Client: My target is an MmcQ/YjbR family DNA-binding protein from Alphaproteobacteria: MPSTPEEVRRLAGSLPEVTEGAHNGHPDFRILGRIFATLWVEEERLVLRLSHAQQVEWIEAEPNLFEAVDGAWGRRGWTSLTLWEADEDRLAAALLAAWREVAPAAYDQL

My starting design is an 80-residue minibinder: MVERGVRVLREATRDLQELLRGSEREVEELKERAEREVREERTRRGVRSPVRKFLRRVLAKFGGEVRPILRKYTRKVVLI

The predicted pose of the binder on its target:
Amino acid sequence: MPSTPEEVRRLAGSLPEVTEGAHNGHPDFRILGRIFATLWVEEERLVLRLSHAQQVEWIEAEPNLFEAVDGAWGRRGWTSLTLWEADEDRLAAALLAAWREVAPAAYDQL
Amino acid sequence: MVERGVRVLREATRDLQELLRGSEREVEELKERAEREVREERTRRGVRSPVRKFLRRVLAKFGGEVRPILRKYTRKVVLI
Repeated sequence: MPSTPEEVRRLAGSLPEVTEGAHNGHPDFRILGRIFATLWVEEERLVLRLSHAQQVEWIEAEPNLFEAVDGAWGRRGWTSLTLWEADEDRLAAALLAAWREVAPAAYDQL
Repeated sequence: MVERGVRVLREATRDLQELLRGSEREVEELKERAEREVREERTRRGVRSPVRKFLRRVLAKFGGEVRPILRKYTRKVVLI
């Protein structure tokens, strides 16, 4: 079953220390204040912070699902996920990976 | 690559115009924007990006009724 913006909110909210905010009118998801994902509801697109290695690997394995964000943000690991190409398990795994990428810095700031 | 990107845009536009009678001009304008962006690209991955942006713009403008067409052409973009 294709994923939805509502499912993104549910799954991201289930992760430890996650809060939902907004960025230029788009929902974002933060671990202890650090953004790891943004949600483009009208485009049904999720943008995730990944390591460079994960970004390359995931785009190569699933090019219908993942694409690097344009420009410098993409070079920093920000990666678009097309929601209508993802099932729930893949979405949950992607959200967790982005959370894990950002979590060390978030916890270190405590 | 450009030729394949333009072909996907034209096929998607025809399917969208059949679904969205009364909005043919709006779909055509989105296609023309995407075609210009495709013709400016030098790489295969570069050509895929403007086609994907077209599909996202279509969803944003017309809503969920277009989703079956978007799924079809998202899969075709990979083949560019």

Where do they meet?

Consultant: Binder helices 3 and 4 cover a largely acidic patch. Helix 3 faces the target's Glu43, Glu44, Glu67 and Asp70, while helix 4 lies across its Trp84 and Glu85 and reaches Pro63 and Asn64. These structures and all effects on binding come from computational predictions, not measurements. Each mutant is compared with the parent, meaning the best design so far.

Client: What happens with Arg52→Asp, Arg67→Lys and Leu70→Ile together?

Consultant: That mutant ranks far worse. In the parent, Arg52 on helix 3 forms a salt bridge with target Glu67 and a hydrogen bond to the target backbone at Pro63. On helix 4, Arg67 pairs with target Glu44 and Leu70 rests against target Trp84. Aspartate could repel Glu67, but the mutant cannot be placed reliably, and the three effects cannot be separated.

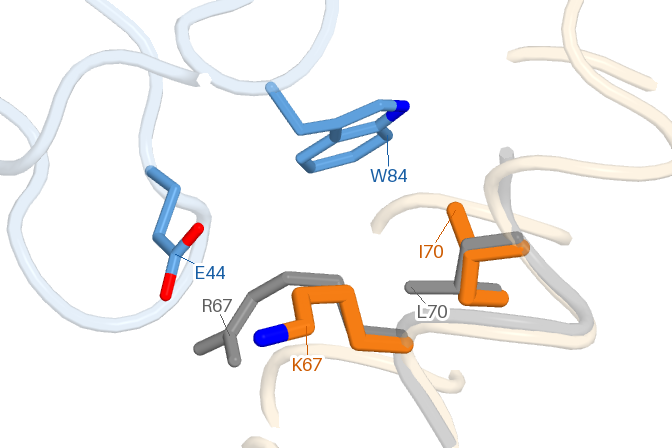
Arg67→Lys and Leu70→Ile are overlaid on the parent's pose, with old side chains gray, new ones orange, and target Glu44 and Trp84 blue. Each close-up shows one of several predicted models, with close polar atoms joined by dashes; a bond that most other predictions lack is treated as absent in the text.

Client: And Arg67→Asn alone?

Consultant: It is predicted to be very damaging. Asparagine is short and neutral, so it cannot reproduce the salt bridge to target Glu44. No dependable bound arrangement emerges, which suggests that the arginine's reach or charge helps anchor helix 4.

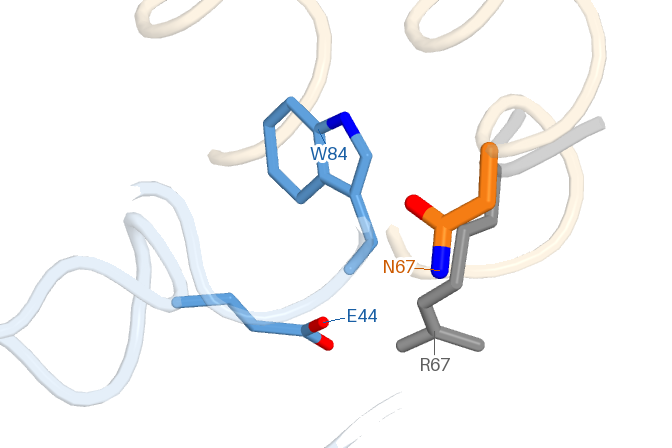
Arg67→Asn is shown with target Glu44 and Trp84.

Client: How does Lys53→Tyr, on helix 3, fare?

Consultant: It ranks much lower. Lys53 offers a positive charge to target Asp70, whereas tyrosine brings a bulky, uncharged ring. Losing that salt bridge is a plausible cause, though the mutant's position on the target is uncertain.

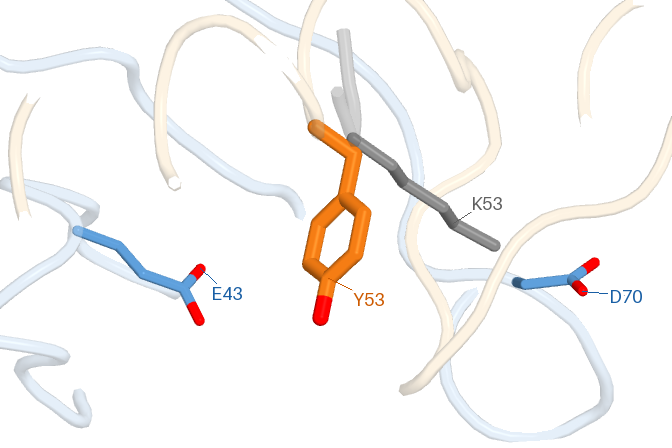
Lys53→Tyr is shown with target Glu43 and Asp70.

Client: What about Leu59→Met, further along that helix?

Consultant: This mutant is predicted to bind much more tightly and becomes the parent. Methionine touches the same target residues as leucine did: Glu43, Glu44 and Trp84. Elsewhere, binder Ala60 gains a backbone-to-backbone hydrogen bond with target Glu42, and binder Arg52 now packs against target Glu67. My inference is that a flexible, unbranched side chain lets helix 3 settle more snugly while still covering the tryptophan.

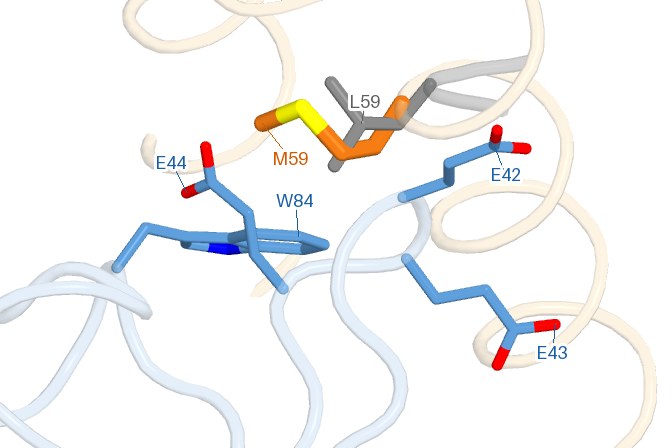
Leu59→Met appears among target Glu42, Glu43, Glu44 and Trp84.

Client: What do Pro50→Gln, Val51→Ile and Glu65→Arg do as a set?

Consultant: The set ranks better, and all three join Met59 in the parent. Positions 50 and 51 on helix 3 and 65 on helix 4 have no persistent contact with the target before or after, although binder Arg56 gains a salt bridge to target Glu43. Removing proline may steady the helix, and a more positive binder may suit the acidic site, but no single mutation can be credited.

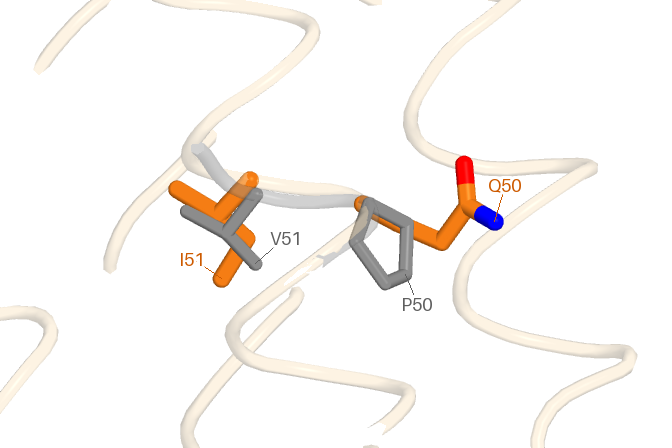
Pro50→Gln and Val51→Ile are shown, with no target residue near enough to draw.

Client: How about Thr74→Gly in helix 4?

Consultant: That is expected to hurt badly. Thr74 hydrogen-bonds to target Trp84 and sits against the target's Asn64 and Glu85. Glycine loses the bond and only grazes the latter two residues. It may also loosen the helix, since its backbone is so flexible.

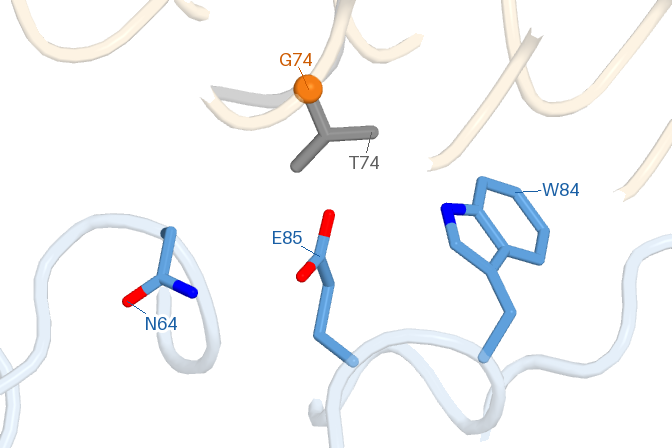
Thr74→Gly is shown with target Asn64, Trp84 and Glu85.

Client: Suppose Lys53→Arg, Met59→Glu and Leu70→Phe are combined?

Consultant: The combination ranks far below the parent, with no trustworthy placement. Arginine keeps the charge that Lys53 presents to target Asp70. Glutamate, however, would put a negative charge where Met59 nestles beside target Glu43 and Glu44, and phenylalanine might crowd target Trp84 where leucine fits. Any of the three could contribute.

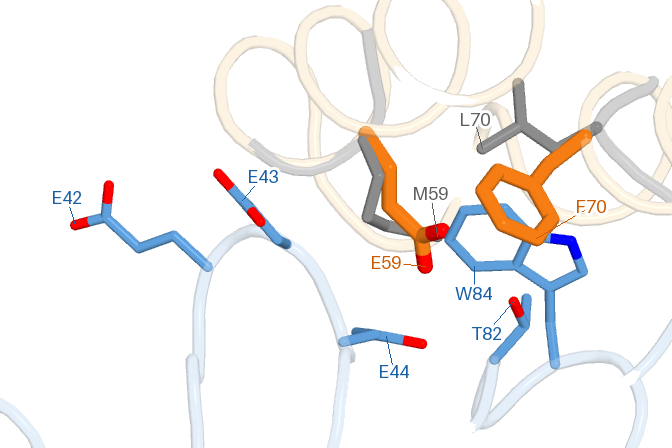
Met59→Glu and Leu70→Phe are overlaid on the parent's pose near target Glu42, Glu43, Glu44, Thr82 and Trp84.

Client: What is the prediction for Leu55→Tyr in helix 3?

Consultant: It is predicted to bind more weakly. Leu55 only brushes target Trp84, and tyrosine makes fuller contact with it. However, binder Thr74 loses its packing against target Asn64, and binder Arg75 loses its salt bridge to target Glu85. The larger ring may nudge helix 4 out of place, so a local gain can cost more elsewhere.

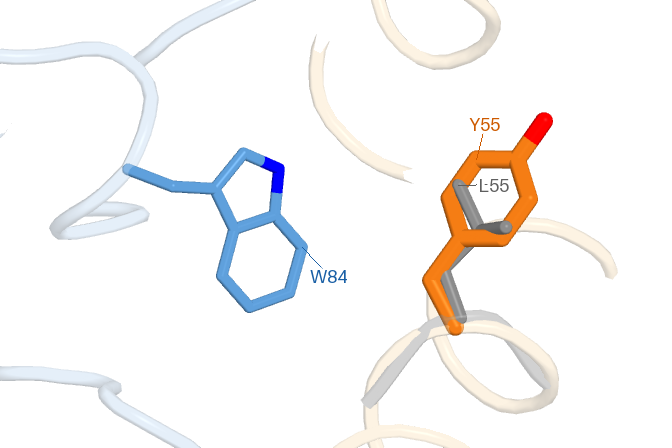
Leu55→Tyr appears beside target Trp84.

Client: And Met59→Phe with Arg67→Leu and Arg71→Glu?

Consultant: Together they are predicted to be highly damaging. In the parent, all three positions touch target Trp84, and both arginines also meet target Pro2. The mutations put a rigid ring in place of methionine, remove the charge that pairs with target Glu44, and add an acid near target Glu85. The resulting complex is too uncertain to show which matters most.

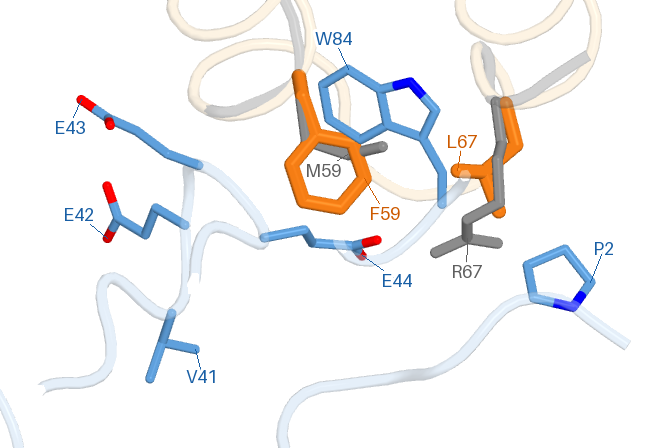
Met59→Phe and Arg67→Leu are overlaid on the parent's pose with target Pro2, Val41, Glu42, Glu43, Glu44 and Trp84.

Client: Where does a mutant with Arg52→His, Ala60→Arg and Leu70→Phe land?

Consultant: It ranks much worse and has no convincing docked position. Histidine is shorter than arginine and mostly neutral, so it is unlikely to keep the links to target Pro63 and Glu67. The other mutations add bulk where Ala60 lies against target Glu42 and Leu70 against target Trp84. Lost pairing and crowding are both possible explanations.

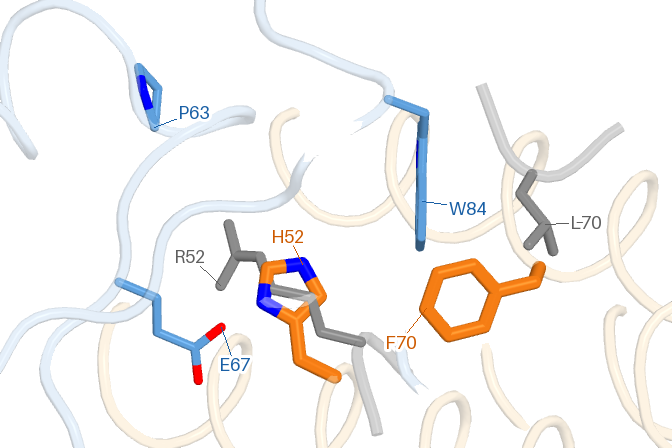
Arg52→His and Leu70→Phe are shown with target Pro63, Glu67 and Trp84.

Client: What does Leu70→Gly do by itself?

Consultant: Much weaker binding is predicted. Glycine removes the hydrophobic side chain that leans on target Trp84, and the binder no longer has a well-defined seat. Both the missing packing and a floppier helix 4 could be responsible.

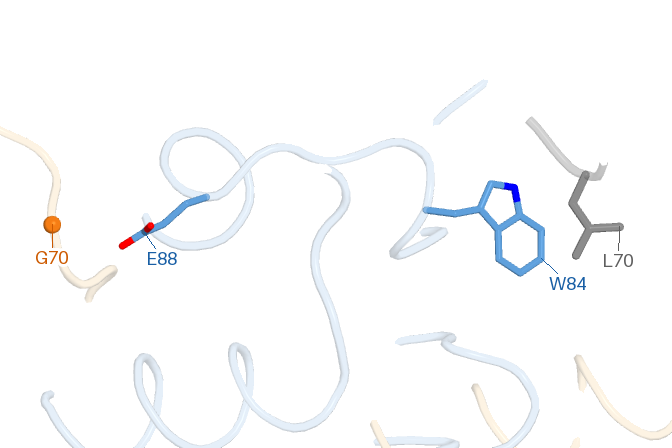
Leu70→Gly is overlaid on the parent's pose near target Trp84 and Glu88.

Client: How do Arg56→Asn, Ala60→Tyr and Arg71→Tyr work out together?

Consultant: They are expected to hurt greatly. Arg56 on helix 3 bridges target Glu43 and Glu67, despite the like charge of target Arg45 nearby, and asparagine cannot form those salt bridges. The tyrosines would alter two spots where the binder hydrogen-bonds to the target backbone, at Glu42 and Trp84. With no reliable model of this complex, these remain suspicions.

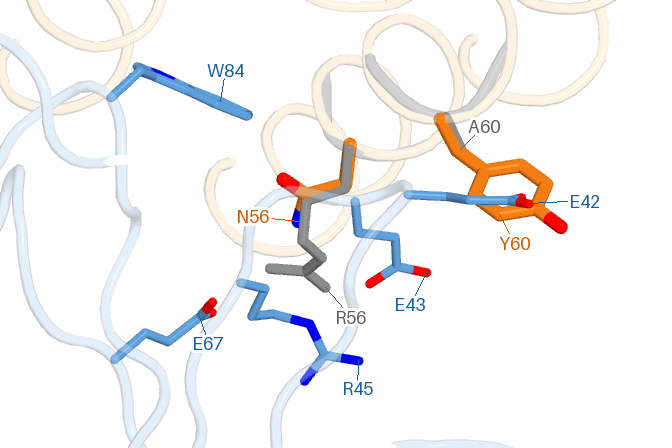
Arg56→Asn and Ala60→Tyr are overlaid on the parent's pose with target Glu42, Glu43, Arg45, Glu67 and Trp84.

Client: And Arg71→Tyr without the other two?

Consultant: It also ranks far lower. Arg71 on helix 4 lies against target Pro2 and Trp84 and hydrogen-bonds to the tryptophan's backbone. Tyrosine gives up all of that and rests on target Glu85 instead. The position seems to need a long, flexible side chain with a hydrogen-bond donor at its tip.

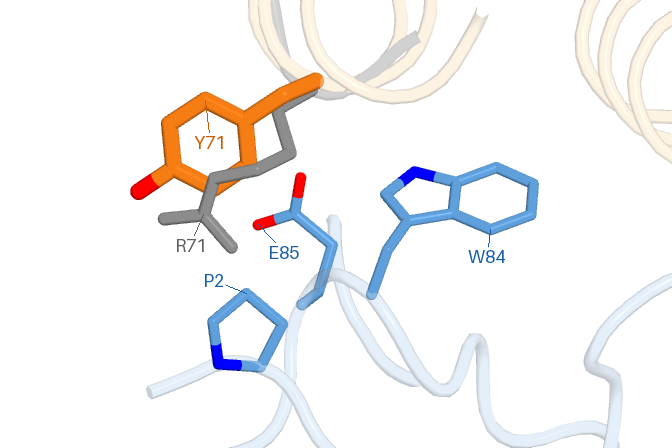
Arg71→Tyr is shown with target Pro2, Trp84 and Glu85.

Client: What about Leu70→Ile alone?

Consultant: That mutant ranks far worse. Isoleucine still contacts target Trp84, and binder Arg71 even gains a salt bridge to target Glu85. But binder Arg56 loses its bridge to target Glu43, and binder Arg67 loses touch with target Pro2. Branching closer to the backbone may shift the fit, although the contacts do not fully explain so large a drop.

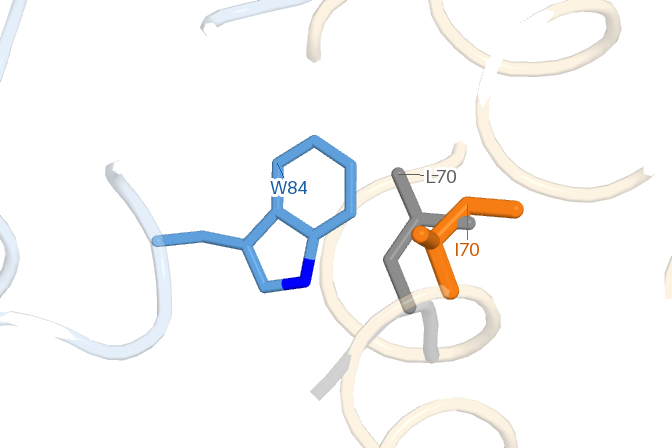
Leu70→Ile appears beside target Trp84.

Client: What comes of Arg52→Gln, Leu70→Pro and Arg71→Phe?

Consultant: The trio is predicted to be severely damaging, and where the binder would sit is unclear. Glutamine lacks the charge for target Glu67, and phenylalanine's side chain cannot hydrogen-bond to the backbone of target Trp84. Proline replaces the leucine against that tryptophan and may kink helix 4. Their individual shares are unknown.

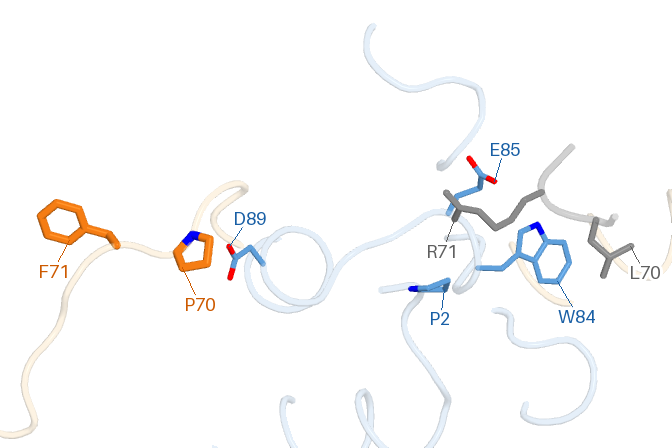
Arg71→Phe and Leu70→Pro are overlaid on the parent's pose near target Pro2, Trp84, Glu85 and Asp89.

Client: How does Arg71→Asn compare with the parent?

Consultant: It is expected to bind far more weakly, with no clear binding geometry. Asparagine can donate hydrogen bonds, but it is probably too short to stretch along target Pro2 and Trp84 as arginine does. Polarity alone appears to serve no better here than tyrosine's bulk.

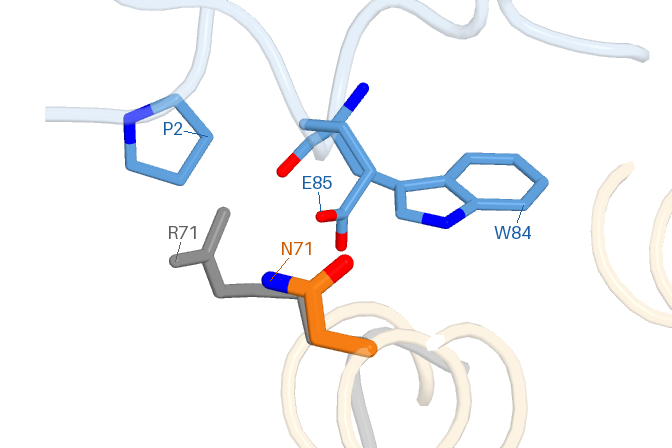
Arg71→Asn is overlaid on the parent's pose with target Pro2, Trp84 and Glu85.

Client: And Leu79→Glu, near the binder's C-terminus?

Consultant: It is predicted to be tolerated, ranking about level with the parent, and is not carried forward. Neither side chain makes lasting contact with the target from this end of helix 4, which probably explains why even a new negative charge matters little.

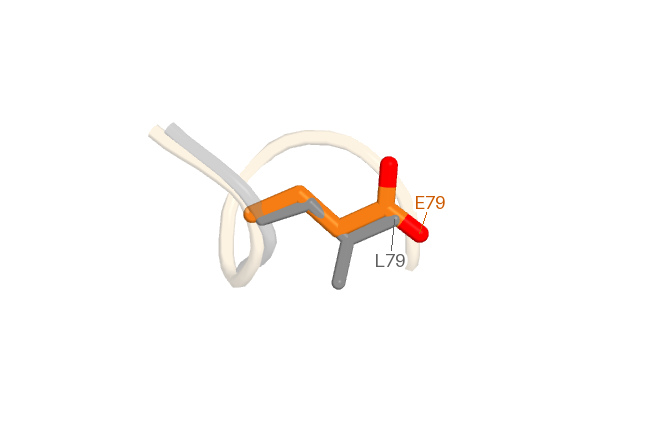
Leu79→Glu is shown, with no target residue close enough to draw.

Client: Which design comes out on top overall?

Consultant: The one carrying Pro50→Gln, Val51→Ile, Leu59→Met and Glu65→Arg. It ranks far higher than the start, and its interface is predicted with confidence. Its sequence is: MVERGVRVLREATRDLQELLRGSEREVEELKERAEREVREERTRRGVRSQIRKFLRRVMAKFGGRVRPILRKYTRKVVLI

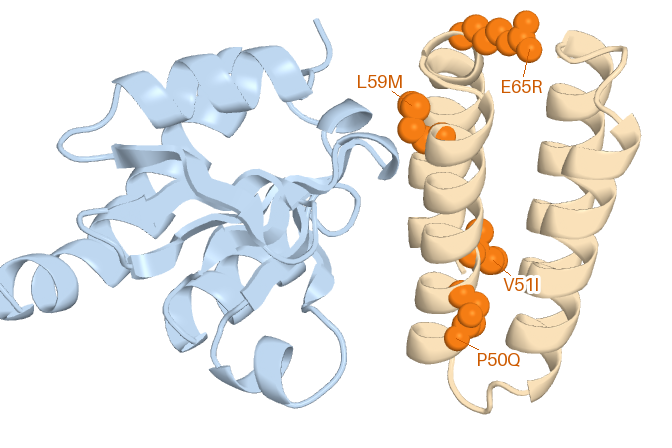
The whole final complex shows the target in pale blue and the binder in pale orange, with side chains that differ from the start as orange spheres.

Client: So what does this target want from a binder?

Consultant: The predictions favor a close fit around target Trp84, surrounded by positive side chains that meet the target's acids. On the binder, that means flexible methionine at 59, leucine rather than isoleucine or glycine at 70, and a small hydrogen-bonding threonine at 74. Single mutations also support long, basic side chains: Lys53 for target Asp70, Arg67 for target Glu44, and Arg71 for target Pro2 and the Trp84 backbone.

Binder Arg52, Arg56 and Arg75 supply further salt bridges, and Ala60 meets the target backbone at Glu42, though none is tested alone. Binder positions 50, 51, 65 and 79 make no steady target contact and appear to leave room for change. The predictions argue against trading the interface's basic residues for short or aromatic ones, placing glycine on the contact face of helix 4, or adding a ring at binder position 55 beside the target's tryptophan.